# Side-chain swaps in a minibinder against a heme-binding protein

The site on this heme-binding protein from Alphaproteobacteria poses a mixed chemical problem. A β-strand offers backbone hydrogen bonds, while the helix beside it presents nonpolar side chains interspersed with charged ones, and a binder has to accommodate both.

Target sequence: MRRALMFLAILLLPVPANSQSAATHMVEVLDMHLAMRAALRAVEVCNEAGFQAGASVVDRFGVEQVTLRSNMGGAHVAETARRKAWTAASFNLPSSDLGSLAGPGGEASLAAIPGALPLAGGLPIVSATGMLLGAIGVAGGGGGENEAKCAKAGLDAIADQLK

Starting sequence of the 71-residue minibinder: SREALPITVEPFADDDGGPVTVDVEVTRRAPDNFRLFFEFDGYTVVMVNVNESDITLEDLQVLVRMVRNAS

Predicted complex (target, then binder):
Amino acid sequence: MRRALMFLAILLLPVPANSQSAATHMVEVLDMHLAMRAALRAVEVCNEAGFQAGASVVDRFGVEQVTLRSNMGGAHVAETARRKAWTAASFNLPSSDLGSLAGPGGEASLAAIPGALPLAGGLPIVSATGMLLGAIGVAGGGGGENEAKCAKAGLDAIADQLK
Amino acid sequence: SREALPITVEPFADDDGGPVTVDVEVTRRAPDNFRLFFEFDGYTVVMVNVNESDITLEDLQVLVRMVRNAS
Repeated sequence: MRRALMFLAILLLPVPANSQSAATHMVEVLDMHLAMRAALRAVEVCNEAGFQAGASVVDRFGVEQVTLRSNMGGAHVAETARRKAWTAASFNLPSSDLGSLAGPGGEASLAAIPGALPLAGGLPIVSATGMLLGAIGVAGGGGGENEAKCAKAGLDAIADQLK
Repeated sequence: SREALPITVEPFADDDGGPVTVDVEVTRRAPDNFRLFFEFDGYTVVMVNVNESDITLEDLQVLVRMVRNAS
């Protein structure tokens, strides 16, 4: 009798709510090691094809995360890659698609947007659930079609780690 | 603040080269934002807006080794 006192501690404290209506929202940014890996693989593939290319990865706001180039690459390569990445991130589409829209018979004003470079070689980086994380751009790889293939290889190198 | 940090990386298992040391320039631009710069093995690498509370020596070693493996 005197030893059978059970204390009932209870229970259910509310889980602290994350404020889903807060003044701010979280934004996902590609991990720096993945951004580096994508850029390196893209340049590596273009180097294997005989070009001294460069690549740049930007976040979803078009802000540069990594830019690298082969040291024998042309003077324009780093900035051109960055602008192609900026274009793909800004419009959430391949930079070649903007070029099609901005060309003859399309919206010429798209080519006039500061920072835009509506040339092939830029691809969005998208998570497994379809969220835009940023973009990669490639330049100095023998023309936009080849440069887009190099960029795709870079994305393929990190695809299994994107969620 | 800006520092040039000597980063030594070991070869991969199938790489006959010895350890190499690369100077990585690390600039803290804000409490949680860094810029990294280095040249190695025929590449020039700039990383900007690295949003981390700290950059460790292991982080830098991983980045430099990626370039060594790409060669």

All structures and binding outcomes here are computed predictions, and none was measured.

In the starting model, strand 4 of the binder pairs with the target strand running from Gln65 to Ser70, and binder helix 1 rests against target Met32, His33, Met36 and Leu40. Each variant is built from and compared with the template, meaning the best design so far.

## 1. D59R

Binder Asp59, in helix 1, lies against target Met32. The predicted annotation for D59R is strongly affinity-enhancing. Arg59 keeps that contact, forms a salt bridge with target Asp31, and meets His33 through packing and a backbone hydrogen bond. Replacing a negative charge with a positive one beside Asp31 probably explains much of the gain, which comes even though binder Asp54 now sits near that acid and binder Tyr43 loses its hydrogen bond to target Asn47. This variant becomes the template.

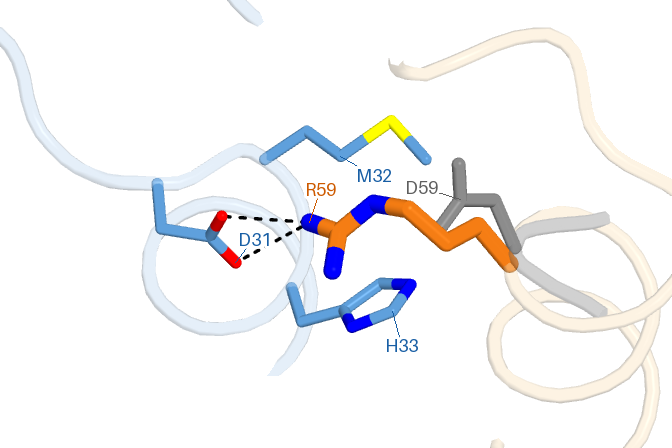
D59R with target Asp31, Met32 and His33, showing the old side chain in gray, the new one in orange and target residues in blue. Each close-up shows one of several predicted models, with close polar atoms joined by dashes; some don't hold up in repeat predictions, and the text doesn't count them.

## 2. G42S

Binder Gly42, in the loop before strand 4, shares a backbone hydrogen bond with target Asn71. Carrying G42S, the binder is predicted to be impaired in binding relative to the template. Ser42 keeps the bond, but contacts along the strand rearrange: binder Val45 leaves target Leu68, and binder Met47 trades target Met32 and Val66 for Glu64 and Thr67. Glycine's flexibility may help seat the strand in this template, which is retained.

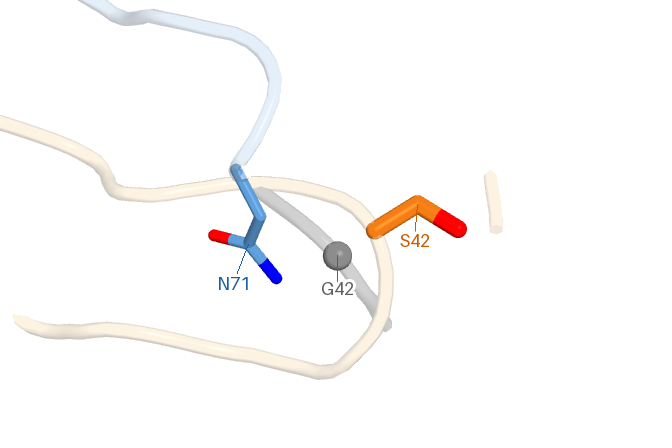
G42S with target Asn71.

## 3. T44I

Binder Thr44, in strand 4, pairs with the backbone of target Arg69, leans on that residue and hydrogen-bonds to Asn71. Given T44I, the variant is expected to roughly equal the template in binding the target. Isoleucine preserves the pairing and touches both residues, but gives up the bonds to Asn71. Added packing may offset the lost polar contacts. The swap is not kept.

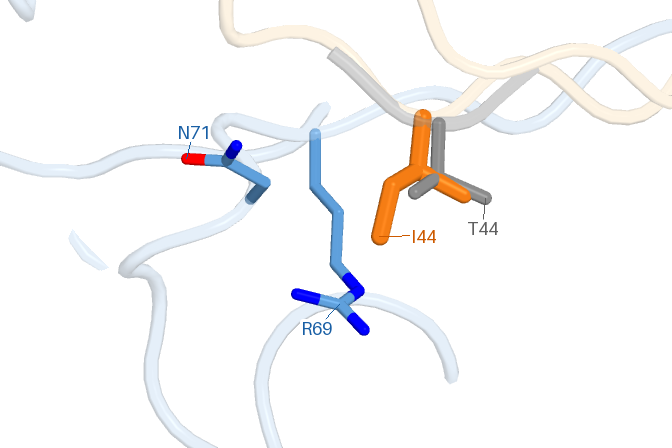
T44I with target Arg69 and Asn71.

## 4. A4I/D41N

Neither binder Ala4, in strand 1, nor Asp41, in a loop, has a lasting contact with the target. If the binder undergoes A4I/D41N, its complex is predicted to form more readily. The new residues also stay clear of the target, and binder Thr44 stops packing against target Arg69, so the contacts do not explain the gain. Neither swap can be credited alone, and both enter the template.

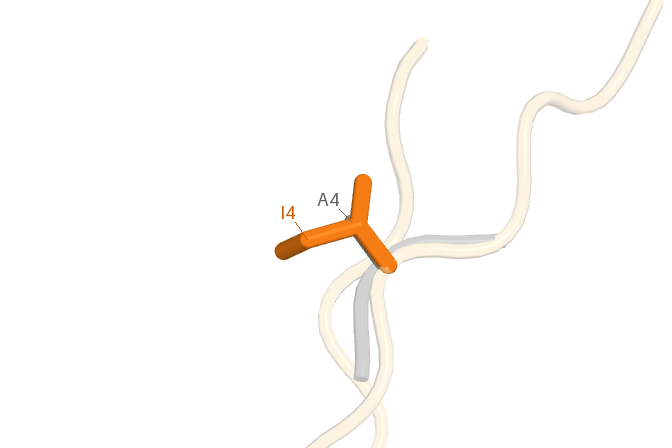
A4I, with no target residue near enough to be drawn.

## 5. A13E

Binder Ala13 occupies a loop and makes no persistent target contact. For the binder carrying A13E, predicted association is on par with the template. Glu13 finds no partner either, which probably explains why the charge is tolerated, although binder Asn49 loses its hydrogen bond to the backbone of target Glu64. The template keeps alanine.

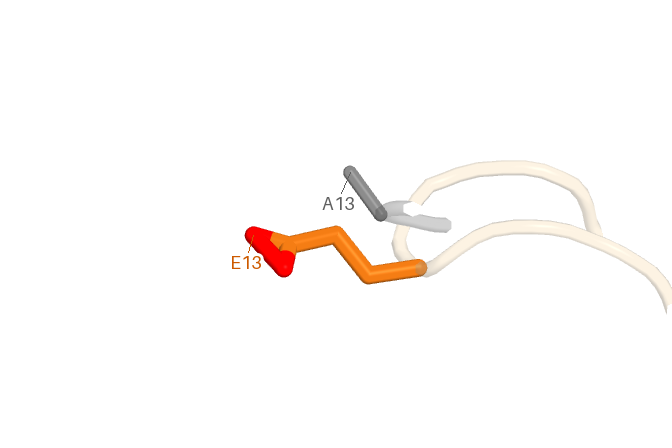
A13E, with no target residue close enough to appear.

## 6. V46T

Binder Val46, in strand 4, pairs backbone to backbone with target Thr67. When V46T is introduced, the modelled complex is essentially no different in strength. Threonine makes the same bond, and its similar β-branched shape likely suits the strand about as well. Valine stays.

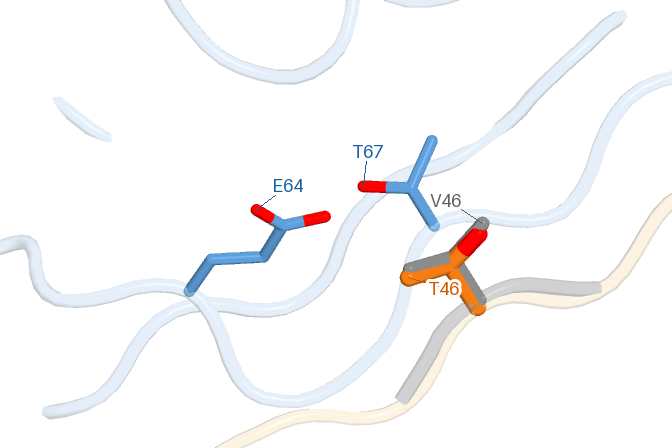
V46T with target Glu64 and Thr67.

## 7. M66N

Binder Met66 extends from helix 1 across target His33, Met36 and Arg37. The computed annotation for M66N is affinity-reducing. Asn66 loses those contacts and only grazes target Leu40, while binder Arg59 gains a hydrogen bond to target His33. A short, polar amide apparently cannot cover the target helix as the long, flexible methionine does. The swap is dropped.

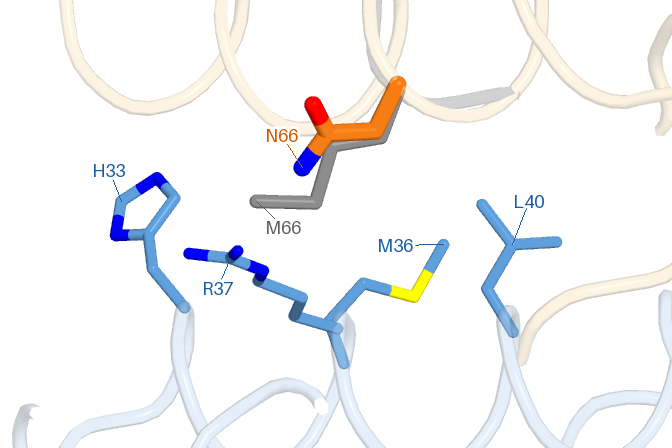
M66N with target His33, Met36, Arg37 and Leu40.

## 8. S71N

Ser71, the binder's last residue, makes a backbone hydrogen bond to target Glu44. Carrying S71N, the binder is about unchanged in predicted binding. Asparagine retains the bond, consistent with an interaction that depends little on the side chain. The template is unaltered.

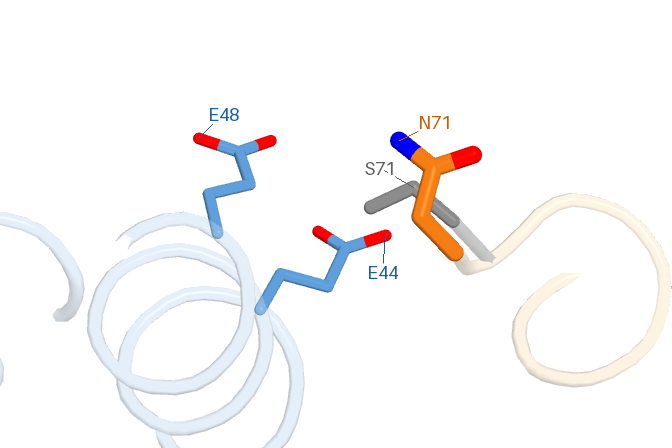
Binder swap S71N with target Glu44 and Glu48.

## 9. Y43A

Binder Tyr43, in strand 4, nestles against target Leu40, Val43 and Leu68. Given Y43A, the variant is expected to fall far short of the template in binding the target. No reliable bound arrangement emerges, so new contacts cannot be assigned. Alanine is probably too small to cover this nonpolar patch between the target's helix and strand. Tyrosine is retained.

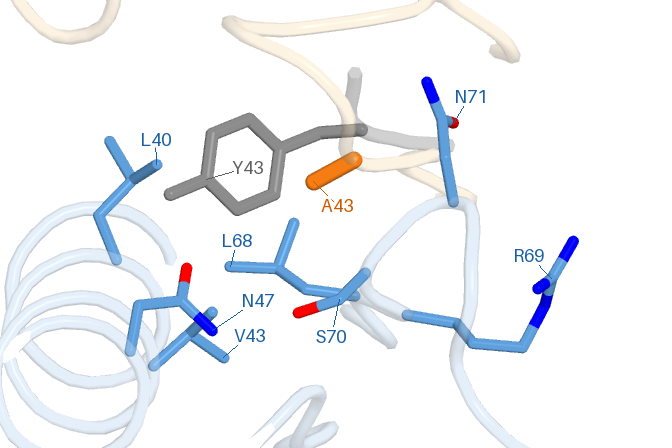
Y43A with nearby target residues, including Leu40, Val43 and Leu68.

## 10. T44Q

In the current template, binder Thr44 pairs with the backbone of target Arg69 and hydrogen-bonds to Asn71. If the binder undergoes T44Q, its complex is predicted to form about as readily. Gln44 loses the bonds to Asn71 but lies along Arg69 and maintains the pairing, which appears to matter more than side-chain identity. The swap is not carried forward.

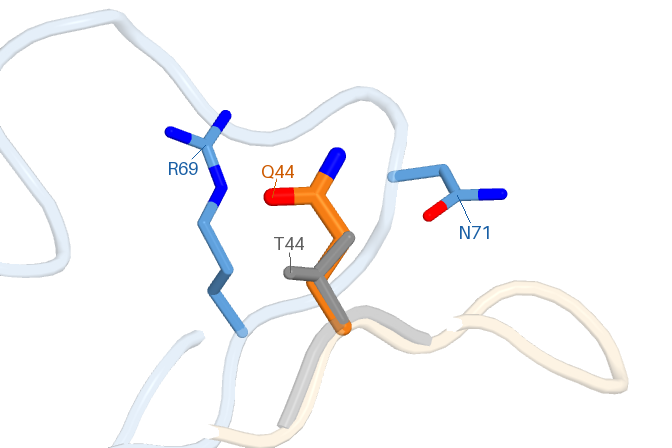
T44Q with target Arg69 and Asn71.

## 11. T44E

This swap puts an acid in place of binder Thr44, the partner of target Arg69 and Asn71. For the binder carrying T44E, computed association is on par with the template. Glu44 keeps the backbone pairing and forms a salt bridge with Arg69, but no longer bonds to Asn71. That loss and the cost of desolvating charges may cancel the ion pair's benefit. Threonine remains.

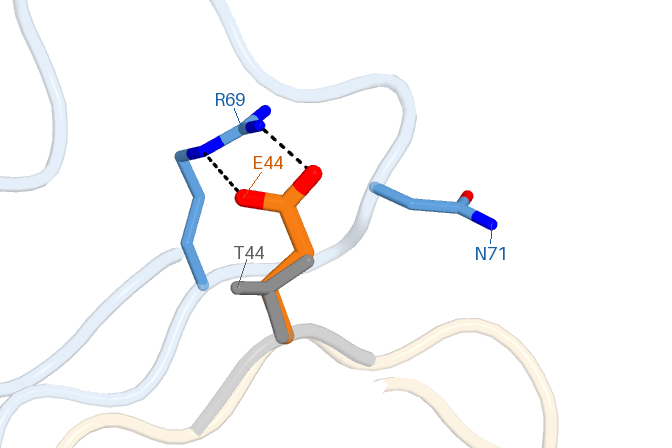
T44E with target Arg69 and Asn71.

## 12. Y43L

Leucine replaces the ring of binder Tyr43, which contacts target Leu40, Val43 and Leu68. When Y43L is introduced, the complex is predicted to be about as tight as before. Leu43 rests on target Ser70 instead of the original patch. Set beside the alanine result, this suggests that nonpolar bulk matters here, while the ring and its exact contacts are dispensable. The template keeps tyrosine.

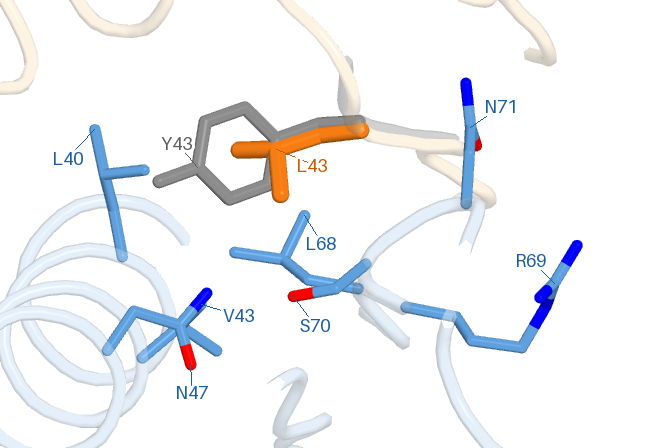
Y43L with target residues including Leu40, Val43, Leu68 and Ser70.

## 13. Y43Q/V46H

Both swaps fall in binder strand 4, where Tyr43 covers target Leu40, Val43 and Leu68, and Val46 pairs with target Thr67. The predicted annotation for Y43Q/V46H is strongly affinity-reducing. The binder cannot be placed on the target with confidence. A polar glutamine would fail the apparent need for nonpolar bulk at position 43, but histidine may also disturb the strand, and the effects cannot be separated. Neither swap is kept.

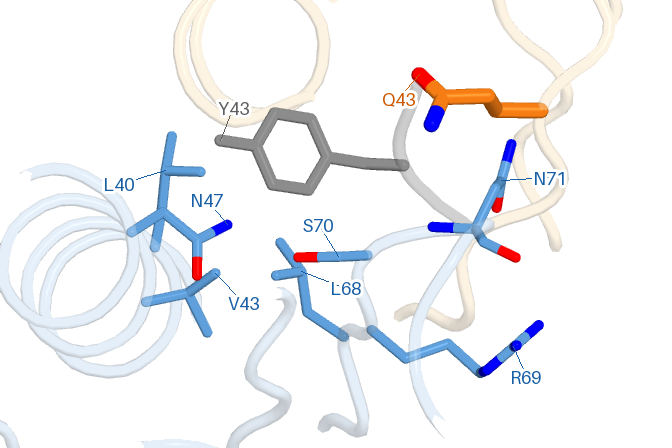
Y43Q, with the variant laid onto the earlier design's pose, near target Leu40, Val43 and Leu68.

## 14. V67D

Binder Val67, in helix 1, only brushes target Met36 and Leu40. Carrying V67D, the binder is predicted to be severely impaired in binding relative to the template. Its placement on the target becomes uncertain. A carboxylate is probably costly beside these nonpolar residues, and aspartate may also destabilize the binder's own helix. Light contact therefore need not mean that a position is free to vary. Valine is retained.

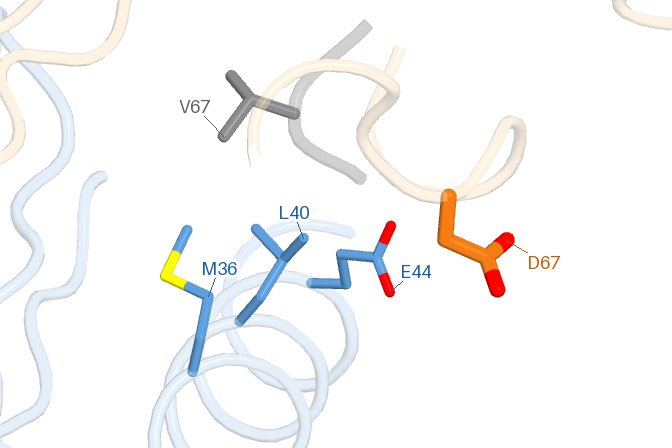
V67D, with the variant laid onto the earlier design's pose, near target Met36, Leu40 and Glu44.

## 15. V50E/A70M

Binder Val50 lightly touches target Met32, and binder Ala70 sits against target Leu40 and Glu44; both are in loops. Given V50E/A70M, the variant is expected to fall short of the template in binding. Met70 keeps alanine's partners, while Glu50 comes near the like charge of target Asp59. Binder Tyr43 and Val45 also lose their packing against target Leu40 and Leu68, respectively. Charge repulsion, crowding by methionine or both could be responsible. The pair is dropped.

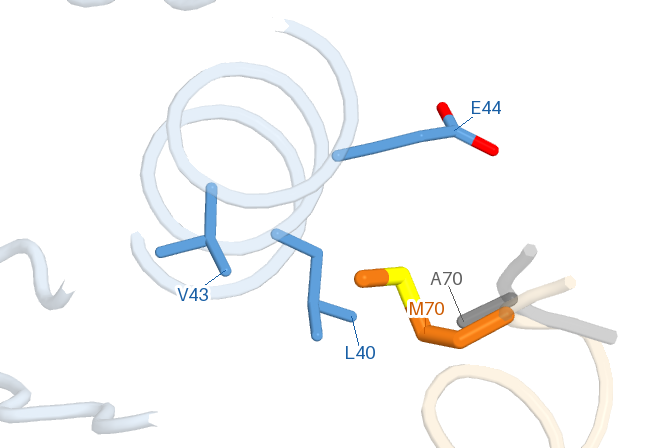
A70M with target Leu40, Val43 and Glu44.

## 16. V48P

Binder Val48, just past strand 4, contacts target Glu64 and Gln65 and shares a backbone hydrogen bond with the latter. If the binder undergoes V48P, its complex is predicted to form more readily. Pro48, which has no amide hydrogen, loses that bond and touches only Glu64. However, binder Met47 now reaches target Met36, and binder Asn49 meets target Val63. Proline may hold the loop in a shape that lets its neighbors pack better. The swap joins the template.

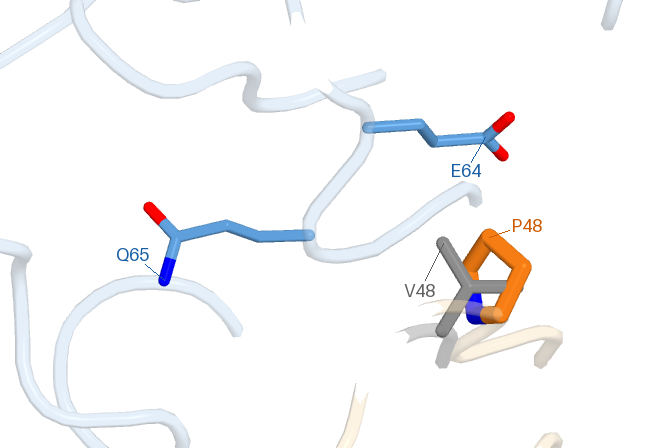
V48P with target Glu64 and Gln65.

## 17. G42S/T44E

Binder Gly42 and Thr44 both hydrogen-bond to target Asn71, and Thr44 also pairs with target Arg69. For the binder carrying G42S/T44E, predicted association is on par with the template. Both backbone pairings persist, and Glu44 exchanges threonine's bonds to Asn71 for a salt bridge with Arg69. The penalty of G42S in variant 2 does not recur, perhaps because of Glu44 or the intervening template changes. Neither swap is adopted.

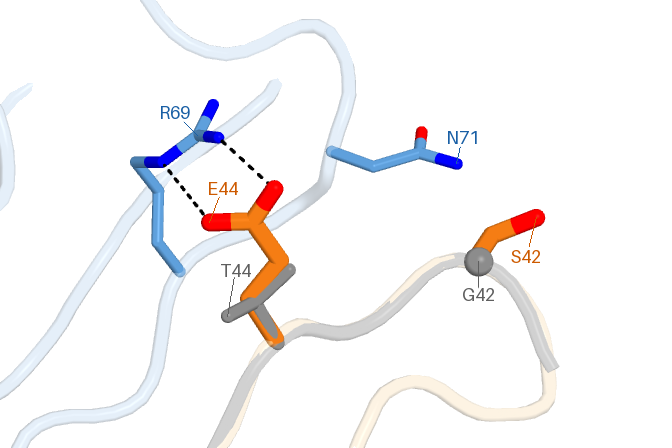
G42S/T44E with target Arg69 and Asn71.

## 18. Y43L

In the template containing Pro48, binder Tyr43 still contacts target Leu40, Val43 and Leu68. When Y43L is introduced, the modelled complex is much the same in strength. Leu43 again settles on target Ser70, while binder Ala70 gains contact with target Glu44 and binder Met66 leaves target His33. The repeat supports the inference that a large aliphatic group can stand in for the ring. Tyrosine stays.

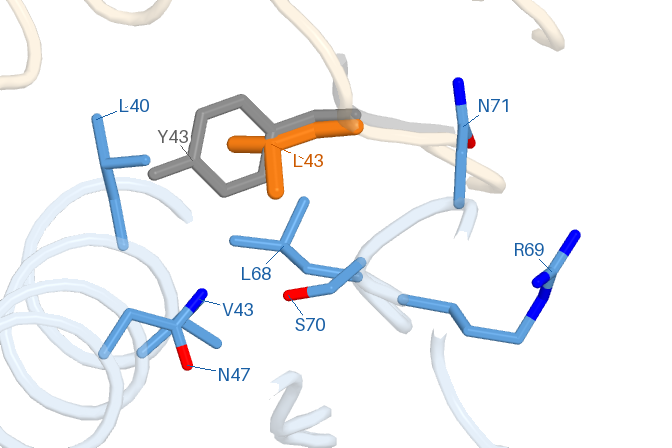
Y43L among target residues including Leu40, Val43, Leu68 and Ser70.

## 19. R59L

Binder Arg59, in helix 1, forms a salt bridge with target Asp31 and engages Met32 and His33. The computed annotation for R59L is affinity-reducing. Leu59 keeps only the Met32 contact, and binder Leu63 loses its packing against target Met32 and His33. Since both aspartate and leucine fare worse here, arginine probably contributes through its positive charge and reach, beyond simply removing an acid. Arginine is retained.

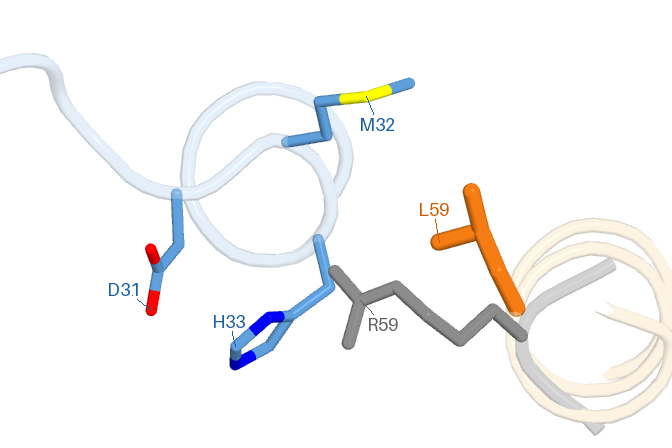
R59L with target Asp31, Met32 and His33.

## The best design and what the predictions favor

The best design is variant 16, which carries A4I/D41N/V48P/D59R and is predicted to bind far better than the start.

Final sequence: SREILPITVEPFADDDGGPVTVDVEVTRRAPDNFRLFFEFNGYTVVMPNVNESDITLERLQVLVRMVRNAS

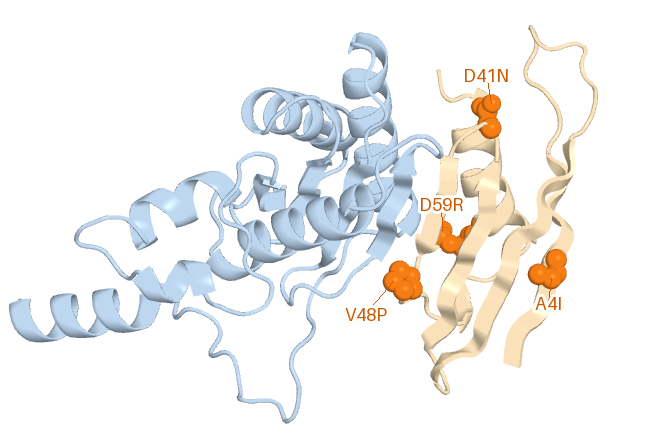
The final complex, with the target in pale blue, the binder in pale orange and side chains that differ from the start as orange spheres.

The final interface is modelled with confidence. The predictions favor a binder whose backbone at positions 42, 44 and 46 pairs with target Asn71, Arg69 and Thr67. Position 44 accepts threonine, isoleucine, glutamine or glutamate, and position 46 accepts valine or threonine, while glycine is the safer choice at 42. Proline is favored at 48, even at the cost of a backbone hydrogen bond.

Beside this pairing, the predictions favor nonpolar cover for target Met32, Met36, Leu40 and Leu68. On the binder, that means a bulky residue at 43 (tyrosine, with leucine an acceptable substitute) and methionine at 66, supported by Val45, Met47 and Leu63, which were not varied. Arginine is preferred at binder position 59, opposite target Asp31. Binder Ile4 and Asn41 are favored as a pair, for reasons the contacts do not reveal.

The predictions disfavor shrinking binder position 43 to alanine, placing a short polar residue at 66, putting an acid at 67 and giving up the arginine at 59. They also argue against the combinations Y43Q/V46H and V50E/A70M, whose individual contributions remain unresolved.